# Swapping side chains on a minibinder for a Parcubacteria protein

The target is a polymerase nucleotidyl transferase domain-containing protein from the Parcubacteria group.

Target sequence: MTLEELKYKTESVFDKYPIKYAGVFGSFARGEEKSDSDVDIMIDYYRPFSLLDLIGLENNLKDLLQKKVDVVTENGASKYMKPNMLRDLKVFYGSR

Starting binder: MVVVKVPKEEVLSKFKKFLGEEFEEYKEYLEKAFKEEPENKLLEFELDDIGLLAGKSKDGSFYIAVQDEELYEERKDKIEKLLEILKENQ

Predicted structure:
Amino acid sequence: MTLEELKYKTESVFDKYPIKYAGVFGSFARGEEKSDSDVDIMIDYYRPFSLLDLIGLENNLKDLLQKKVDVVTENGASKYMKPNMLRDLKVFYGSR
Amino acid sequence: MVVVKVPKEEVLSKFKKFLGEEFEEYKEYLEKAFKEEPENKLLEFELDDIGLLAGKSKDGSFYIAVQDEELYEERKDKIEKLLEILKENQ
């Protein structure tokens, strides 16, 4: 699955939530993903936005893509991990 | 992401168990974060280099989630320990 395909498939799901941007990181962003790899997505959002909204978003993406999806918030990513995530980040929804 | 529901009165004691002596460095921060959080707010915080999310449910409990997938191997034992502590008495 290409980044362009990811963008087209997921746009309607992201439109349901107050999402500022979404981008891929990890193996998908590096072009190293396999058929069973997780899709690692970083987001930022506009308030109000709850944990239940985040869970709903993640579940909707999992159902749509029929893949393992991990959604991480930019502000909630650990200071230890965040630099690596941001280095690989490829935004496909909204703008950072 | 793995989500655990924790009764409000157990949140601080479970983080104390996880952090041990380091809890005193986080105590005021955690008390403030979990004392007045409204139901529809996403809490984003970090303990011992583990990214965490929390939200308050209508019954006064907290949903707590771990957000740290990229370093899973380096953090696996620590994350598992935290999740086990959060799940105690459930």

Nothing here is measured in the lab: all structures and effects on binding are computed predictions.

## 1. What do N40Q, L71I and R75K do together?

Predicted binding holds steady, so the starting binder remains the parent sequence, the one the next swaps build on. Gln40 forms a backbone hydrogen bond with target Ser50, which Asn40 only grazed. Ile71 loses most of leucine's contact with target Met81, while Lys75 rests on target Tyr80 as arginine did. The gain and loss may cancel.

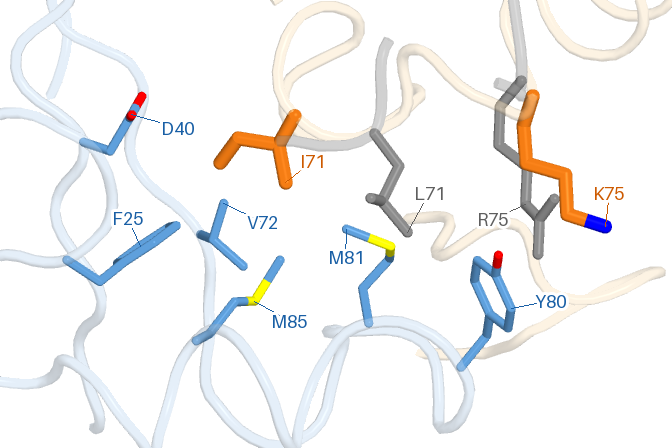
L71I and R75K near target Tyr80 and Met81, with old side chains gray, new ones orange and target residues blue. Throughout, dashed lines are the polar contacts of just the one model drawn; the text counts only contacts that most of the models share.

## 2. How do E46R, E69D and E70A fare?

The model finds no real difference, and the swaps are dropped. Arg46 hydrogen-bonds to the target backbone at Gly76, where Glu46 used Lys79. Ala70 removes a negative charge near target Asp40 and touches target Met81, and Asp69 skims target Val72. Elsewhere, binder Glu74 loses its hydrogen bond to target Tyr80.

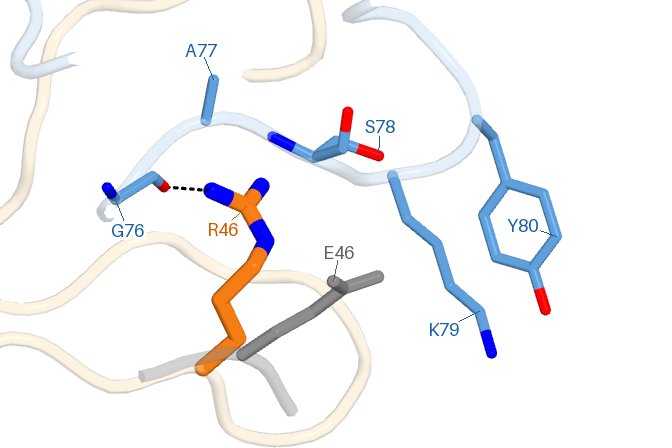
E46R beside target residues Gly76 to Tyr80.

## 3. What happens with F45R, Y63I and E70A?

This variant is predicted to diminish binding sharply and is discarded. The contacts don't explain why: Phe45 only brushed target Gly76, Ile63 sits closer against target Leu51, and E70A was tolerated in the previous variant. Removing aromatic rings from two strands might unsettle the binder's own fold.

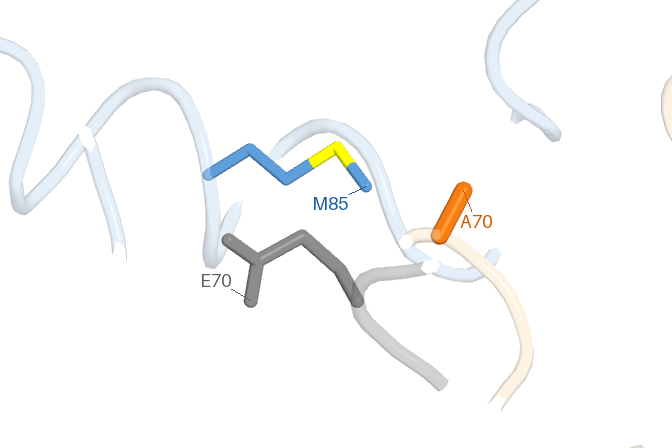
E70A with target Met85.

## 4. What does E70G do alone?

It is predicted to boost binding, and Gly70 joins the parent sequence. Glu70 held a negative charge near target Asp40, whereas glycine makes no lasting contact. Binder Tyr72 also gains contact with target Ser78.

Relief of repulsion is plausible, but E70A removed the same charge without a gain. Either its companion swaps masked the benefit, or glycine's flexibility matters in this loop.

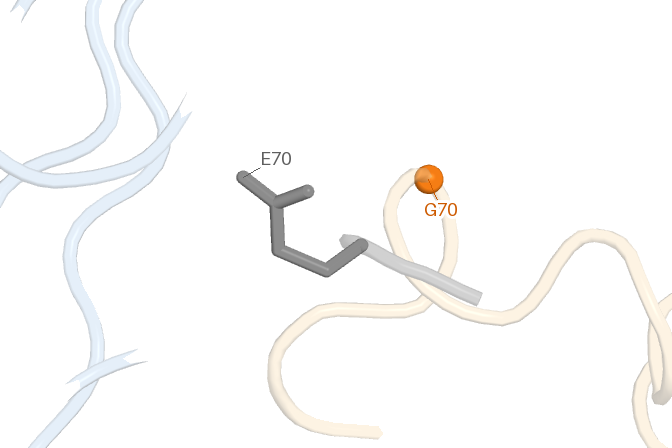
E70G, with no target residue near enough to draw.

## 5. Where do L42K, F45T and R75A lead?

The variant is far less likely to bind, by the model, which cannot place it reliably, and the parent sequence stays. Leu42 nestled against target Tyr45, Phe49, Ser50 and Leu51, a largely oily patch that should suit charged lysine poorly. Phe45 and Arg75 had only glancing contacts, making L42K the main suspect, though it is not tested alone.

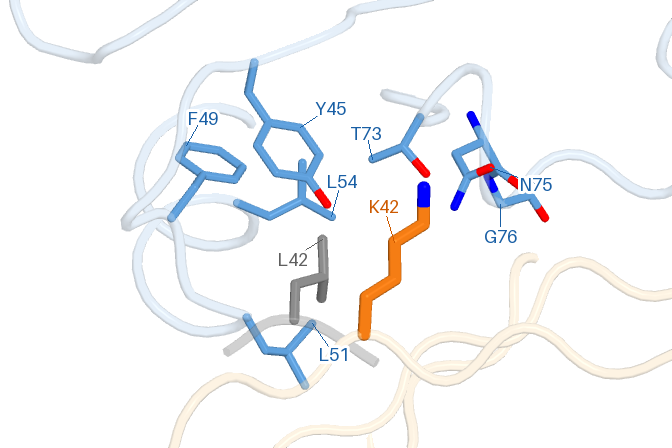
L42K laid onto the earlier pose, near target Tyr45, Phe49 and Leu51.

## 6. Does Q67E change anything?

Predicted binding falls steeply, and the swap is rejected. From a binder loop, Gln67 lay against target Val72 and hydrogen-bonded to the target backbone at Thr73 and Gly76. Glu67 holds none of these contacts, and the binder sits differently. Glutamate has nearly glutamine's shape, so the likely causes are its charge and its inability to donate side-chain hydrogen bonds.

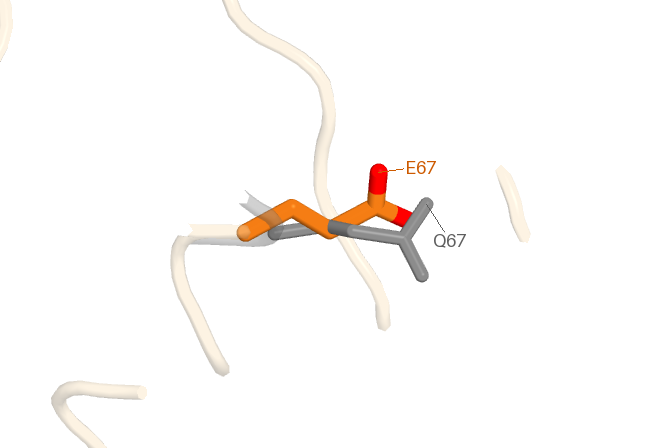
Q67E, with no target residue in drawing range.

## 7. What comes of E44A, Y72R and R75K?

Together they are expected to diminish binding greatly, and none is kept. The binder shifts, leaving all three positions out of steady contact. Alanine cannot make Glu44's hydrogen bonds to target Tyr45 and Thr73, and Tyr72's contacts with target Ser78 and Met81 also vanish. Since R75K was tolerated earlier, the other two swaps look more suspect.

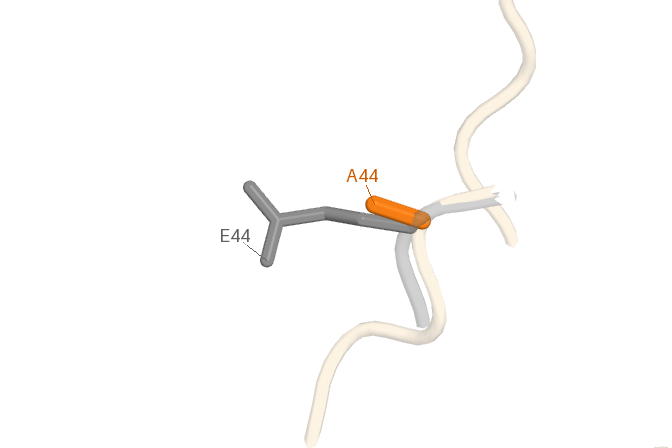
E44A, with no target residue close enough to show.

## 8. What is the effect of Y72L?

Modelled binding is essentially unchanged, so tyrosine stays. This helix position lets go of target Ser78 and Met81, but binder Glu69 picks up both. The ring appears replaceable, which hints that E44A, or arginine's charge at 72, caused the previous drop.

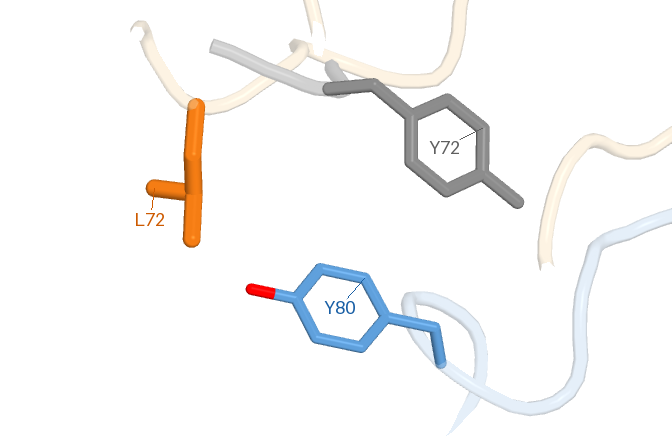
Y72L with target Tyr80.

## 9. How about L42V, L52F and E74S?

By the model, binding becomes much less likely, and the set is abandoned. Val42 keeps the backbone hydrogen bond to target Phe49 but no longer packs against that residue or target Ser50. Ser74 loses a faint contact with target Tyr80, and Phe52 only skims target Gly76, as leucine did. Valine may be too short, or phenylalanine may crowd the binder's sheet.

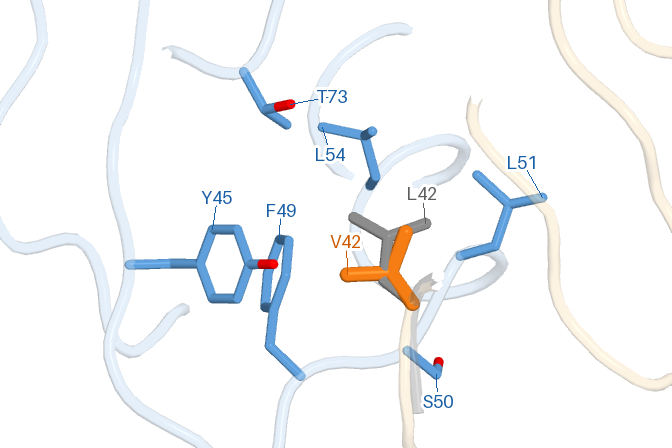
L42V among target Tyr45, Phe49, Ser50 and Leu51.

## 10. Does D49T make a difference?

The prediction stays level, and Asp49 is retained. Both residues lean on target Tyr80 and hydrogen-bond to target Ser78 through their own backbone, which probably explains why this loop accepts either.

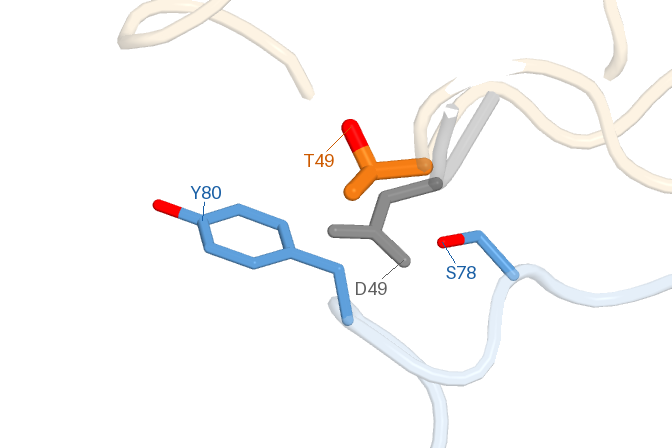
D49T beside target Ser78 and Tyr80.

## 11. What follows from G55Y?

A large loss of binding is predicted, with no dependable docking arrangement, so glycine remains. Gly55 lies in a binder strand, just within reach of target Leu51. There is probably no room for a tyrosine ring, either against the target or within the binder.

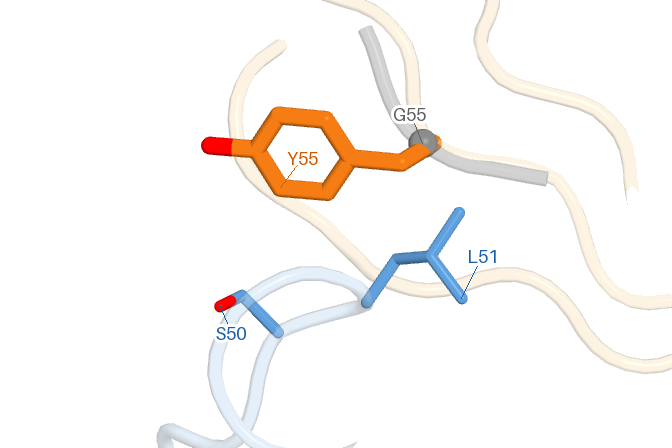
G55Y laid onto the earlier pose, by target Ser50 and Leu51.

## 12. What do N40D, K41Q and L42I bring?

This variant is more likely to bind, by the model, and becomes the parent sequence. Lys41 put a positive charge near target Arg47, whereas neutral Gln41 lies against that arginine and hydrogen-bonds to it. Ile42 keeps leucine's packing partners and adds target Leu54. The backbone hydrogen bond with target Phe49 passes from binder position 42 to Asp40. Less repulsion and fuller packing may both help, but the swaps cannot be credited separately.

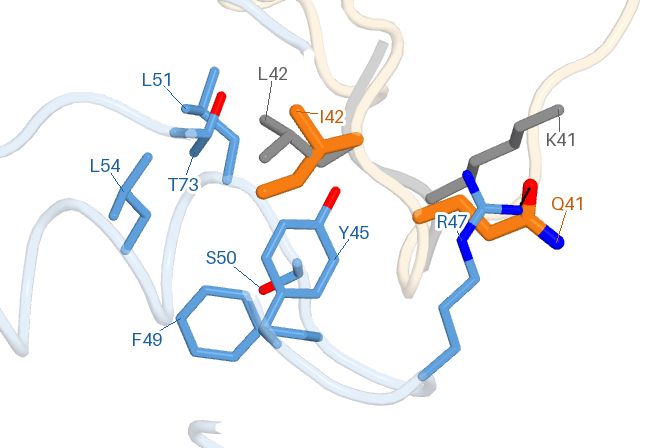
L42I and K41Q with target Tyr45, Arg47, Phe49 and Leu54.

## 13. How do E44Q, E46S and Q67R play out?

They are predicted to diminish binding severely and are set aside. In an altered pose, Arg67 forms salt bridges with target Glu58 and Asp70. However, Gln44 lacks glutamate's hydrogen bonds to target Tyr45 and Thr73, and Ser46 gives up target Ser78 and Lys79. The new salt bridges apparently cannot replace the original polar network.

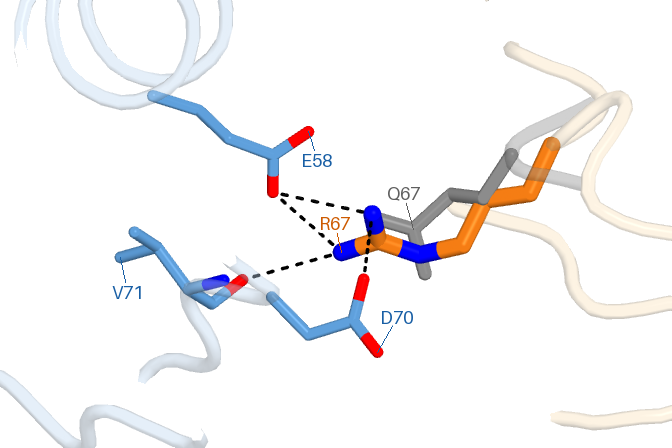
Q67R with target Glu58, Asp70 and Val71.

## 14. What about I42S, A65I and E74W?

Computed binding drops heavily, no convincing pose emerges, and the parent sequence stands. Small, polar serine is unlikely to cover the oily target patch that Ile42 occupied. The other swaps may contribute, as both add bulk and one removes Glu74, a hydrogen-bond partner of target Tyr80.

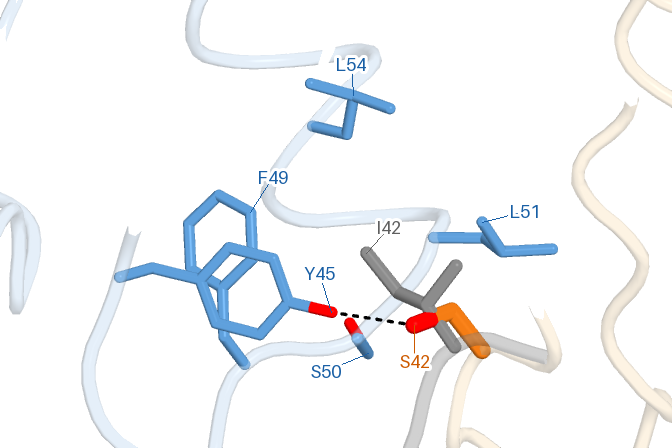
I42S with target Tyr45, Phe49, Leu51 and Leu54.

## 15. Does D68V shift the prediction?

The variant is about as likely to bind, by the model, and is not adopted. Asp68 grazed target Ser78, and Val68 grazes target Asp70. This loop position seems too peripheral for the swap to matter.

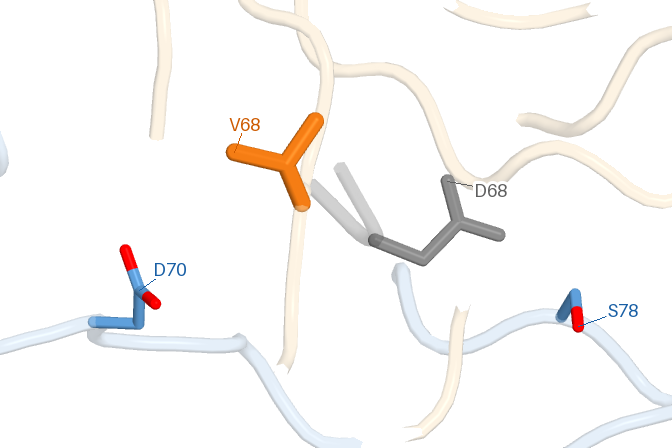
D68V near target Asp70 and Ser78.

## 16. What results from M1F, A65I and L71Y?

Predicted binding is much the same, so nothing carries forward. Phe1 adds target Ile55, Glu58 and Val71 to methionine's packing against target Leu54, and Ile65 settles onto target Leu51. But Tyr71 loses leucine's contact with target Phe25, and binder Asp40 and Ile42 each surrender some grip. Gains in one place may be offset in another.

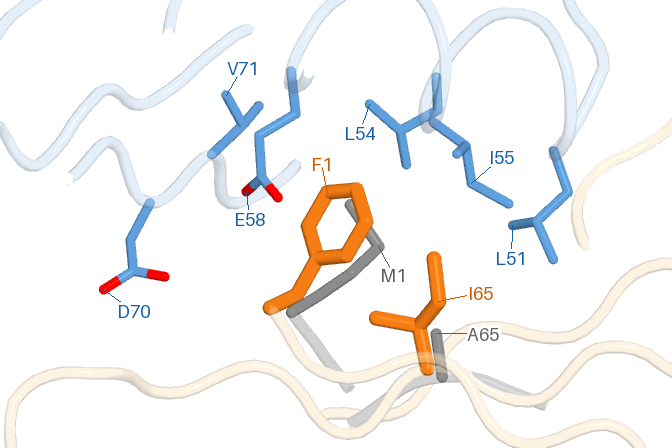
M1F and A65I with target Leu51, Leu54, Ile55 and Glu58.

## 17. How does the binder take I42K, A65L and Q67K?

The model rates it far less likely to bind and finds no trustworthy placement, so the swaps are discarded. Lysine again replaces the residue facing target Phe49 and Leu51, and Gln67, which bonded to target Thr73 and Gly76, is gone too. Either could explain the fall, and Leu65's share is unknown.

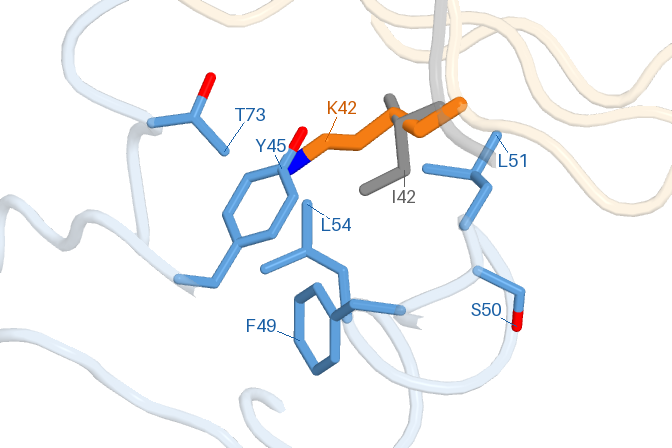
I42K laid onto the earlier pose, among target Tyr45, Phe49 and Leu51.

## 18. What changes with E37L, E69S and L71Y?

The trio is predicted to boost binding and enters the parent sequence. Tyr71 lies against target Met81, Asn84 and Met85, a helical surface whose methionines suit an aromatic ring, where Leu71 touched target Phe25. Ser69 removes a negative charge near target Asp70. Binder position 37 has no lasting target contact before or after.

Tyr71 found no steady partner in variant 16, so Ser69 may help it settle, though no variant isolates this.

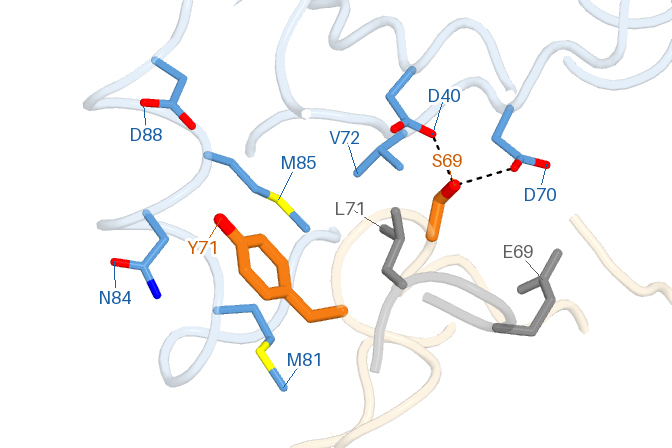
L71Y and E69S with target Asp70, Met81, Asn84 and Met85.

## What does this target want from a binder?

Variant 18 is the best design overall and is predicted to bind far better than the start. It carries E37L, N40D, K41Q, L42I, E69S, E70G and L71Y.

Final sequence: MVVVKVPKEEVLSKFKKFLGEEFEEYKEYLEKAFKELPEDQILEFELDDIGLLAGKSKDGSFYIAVQDSGYYEERKDKIEKLLEILKENQ

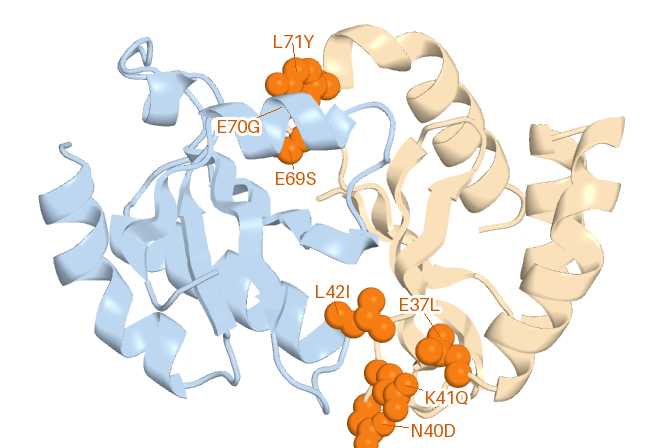
The final complex, with the target pale blue, the binder pale orange and side chains that differ from the start as orange spheres.

The predictions favor isoleucine or leucine at binder position 42, against the target patch around Tyr45, Phe49 and Leu51. They also favor keeping binder Gln67 for the target backbone at Thr73 and Gly76, and probably binder Glu44 for target Tyr45 and Thr73. Uncharged residues at binder positions 41, 69 and 70 appear useful near target Arg47, Asp70 and Asp40, respectively. In that setting, binder Tyr71 can cover target Met81 and Met85.

The clearest things to avoid in the model are glutamate at binder position 67 and tyrosine at 55, each costly alone. Lysine, serine or valine at 42, a positive charge at 67, and replacing Glu44 or Phe45 also accompany large predicted losses, though always alongside other swaps.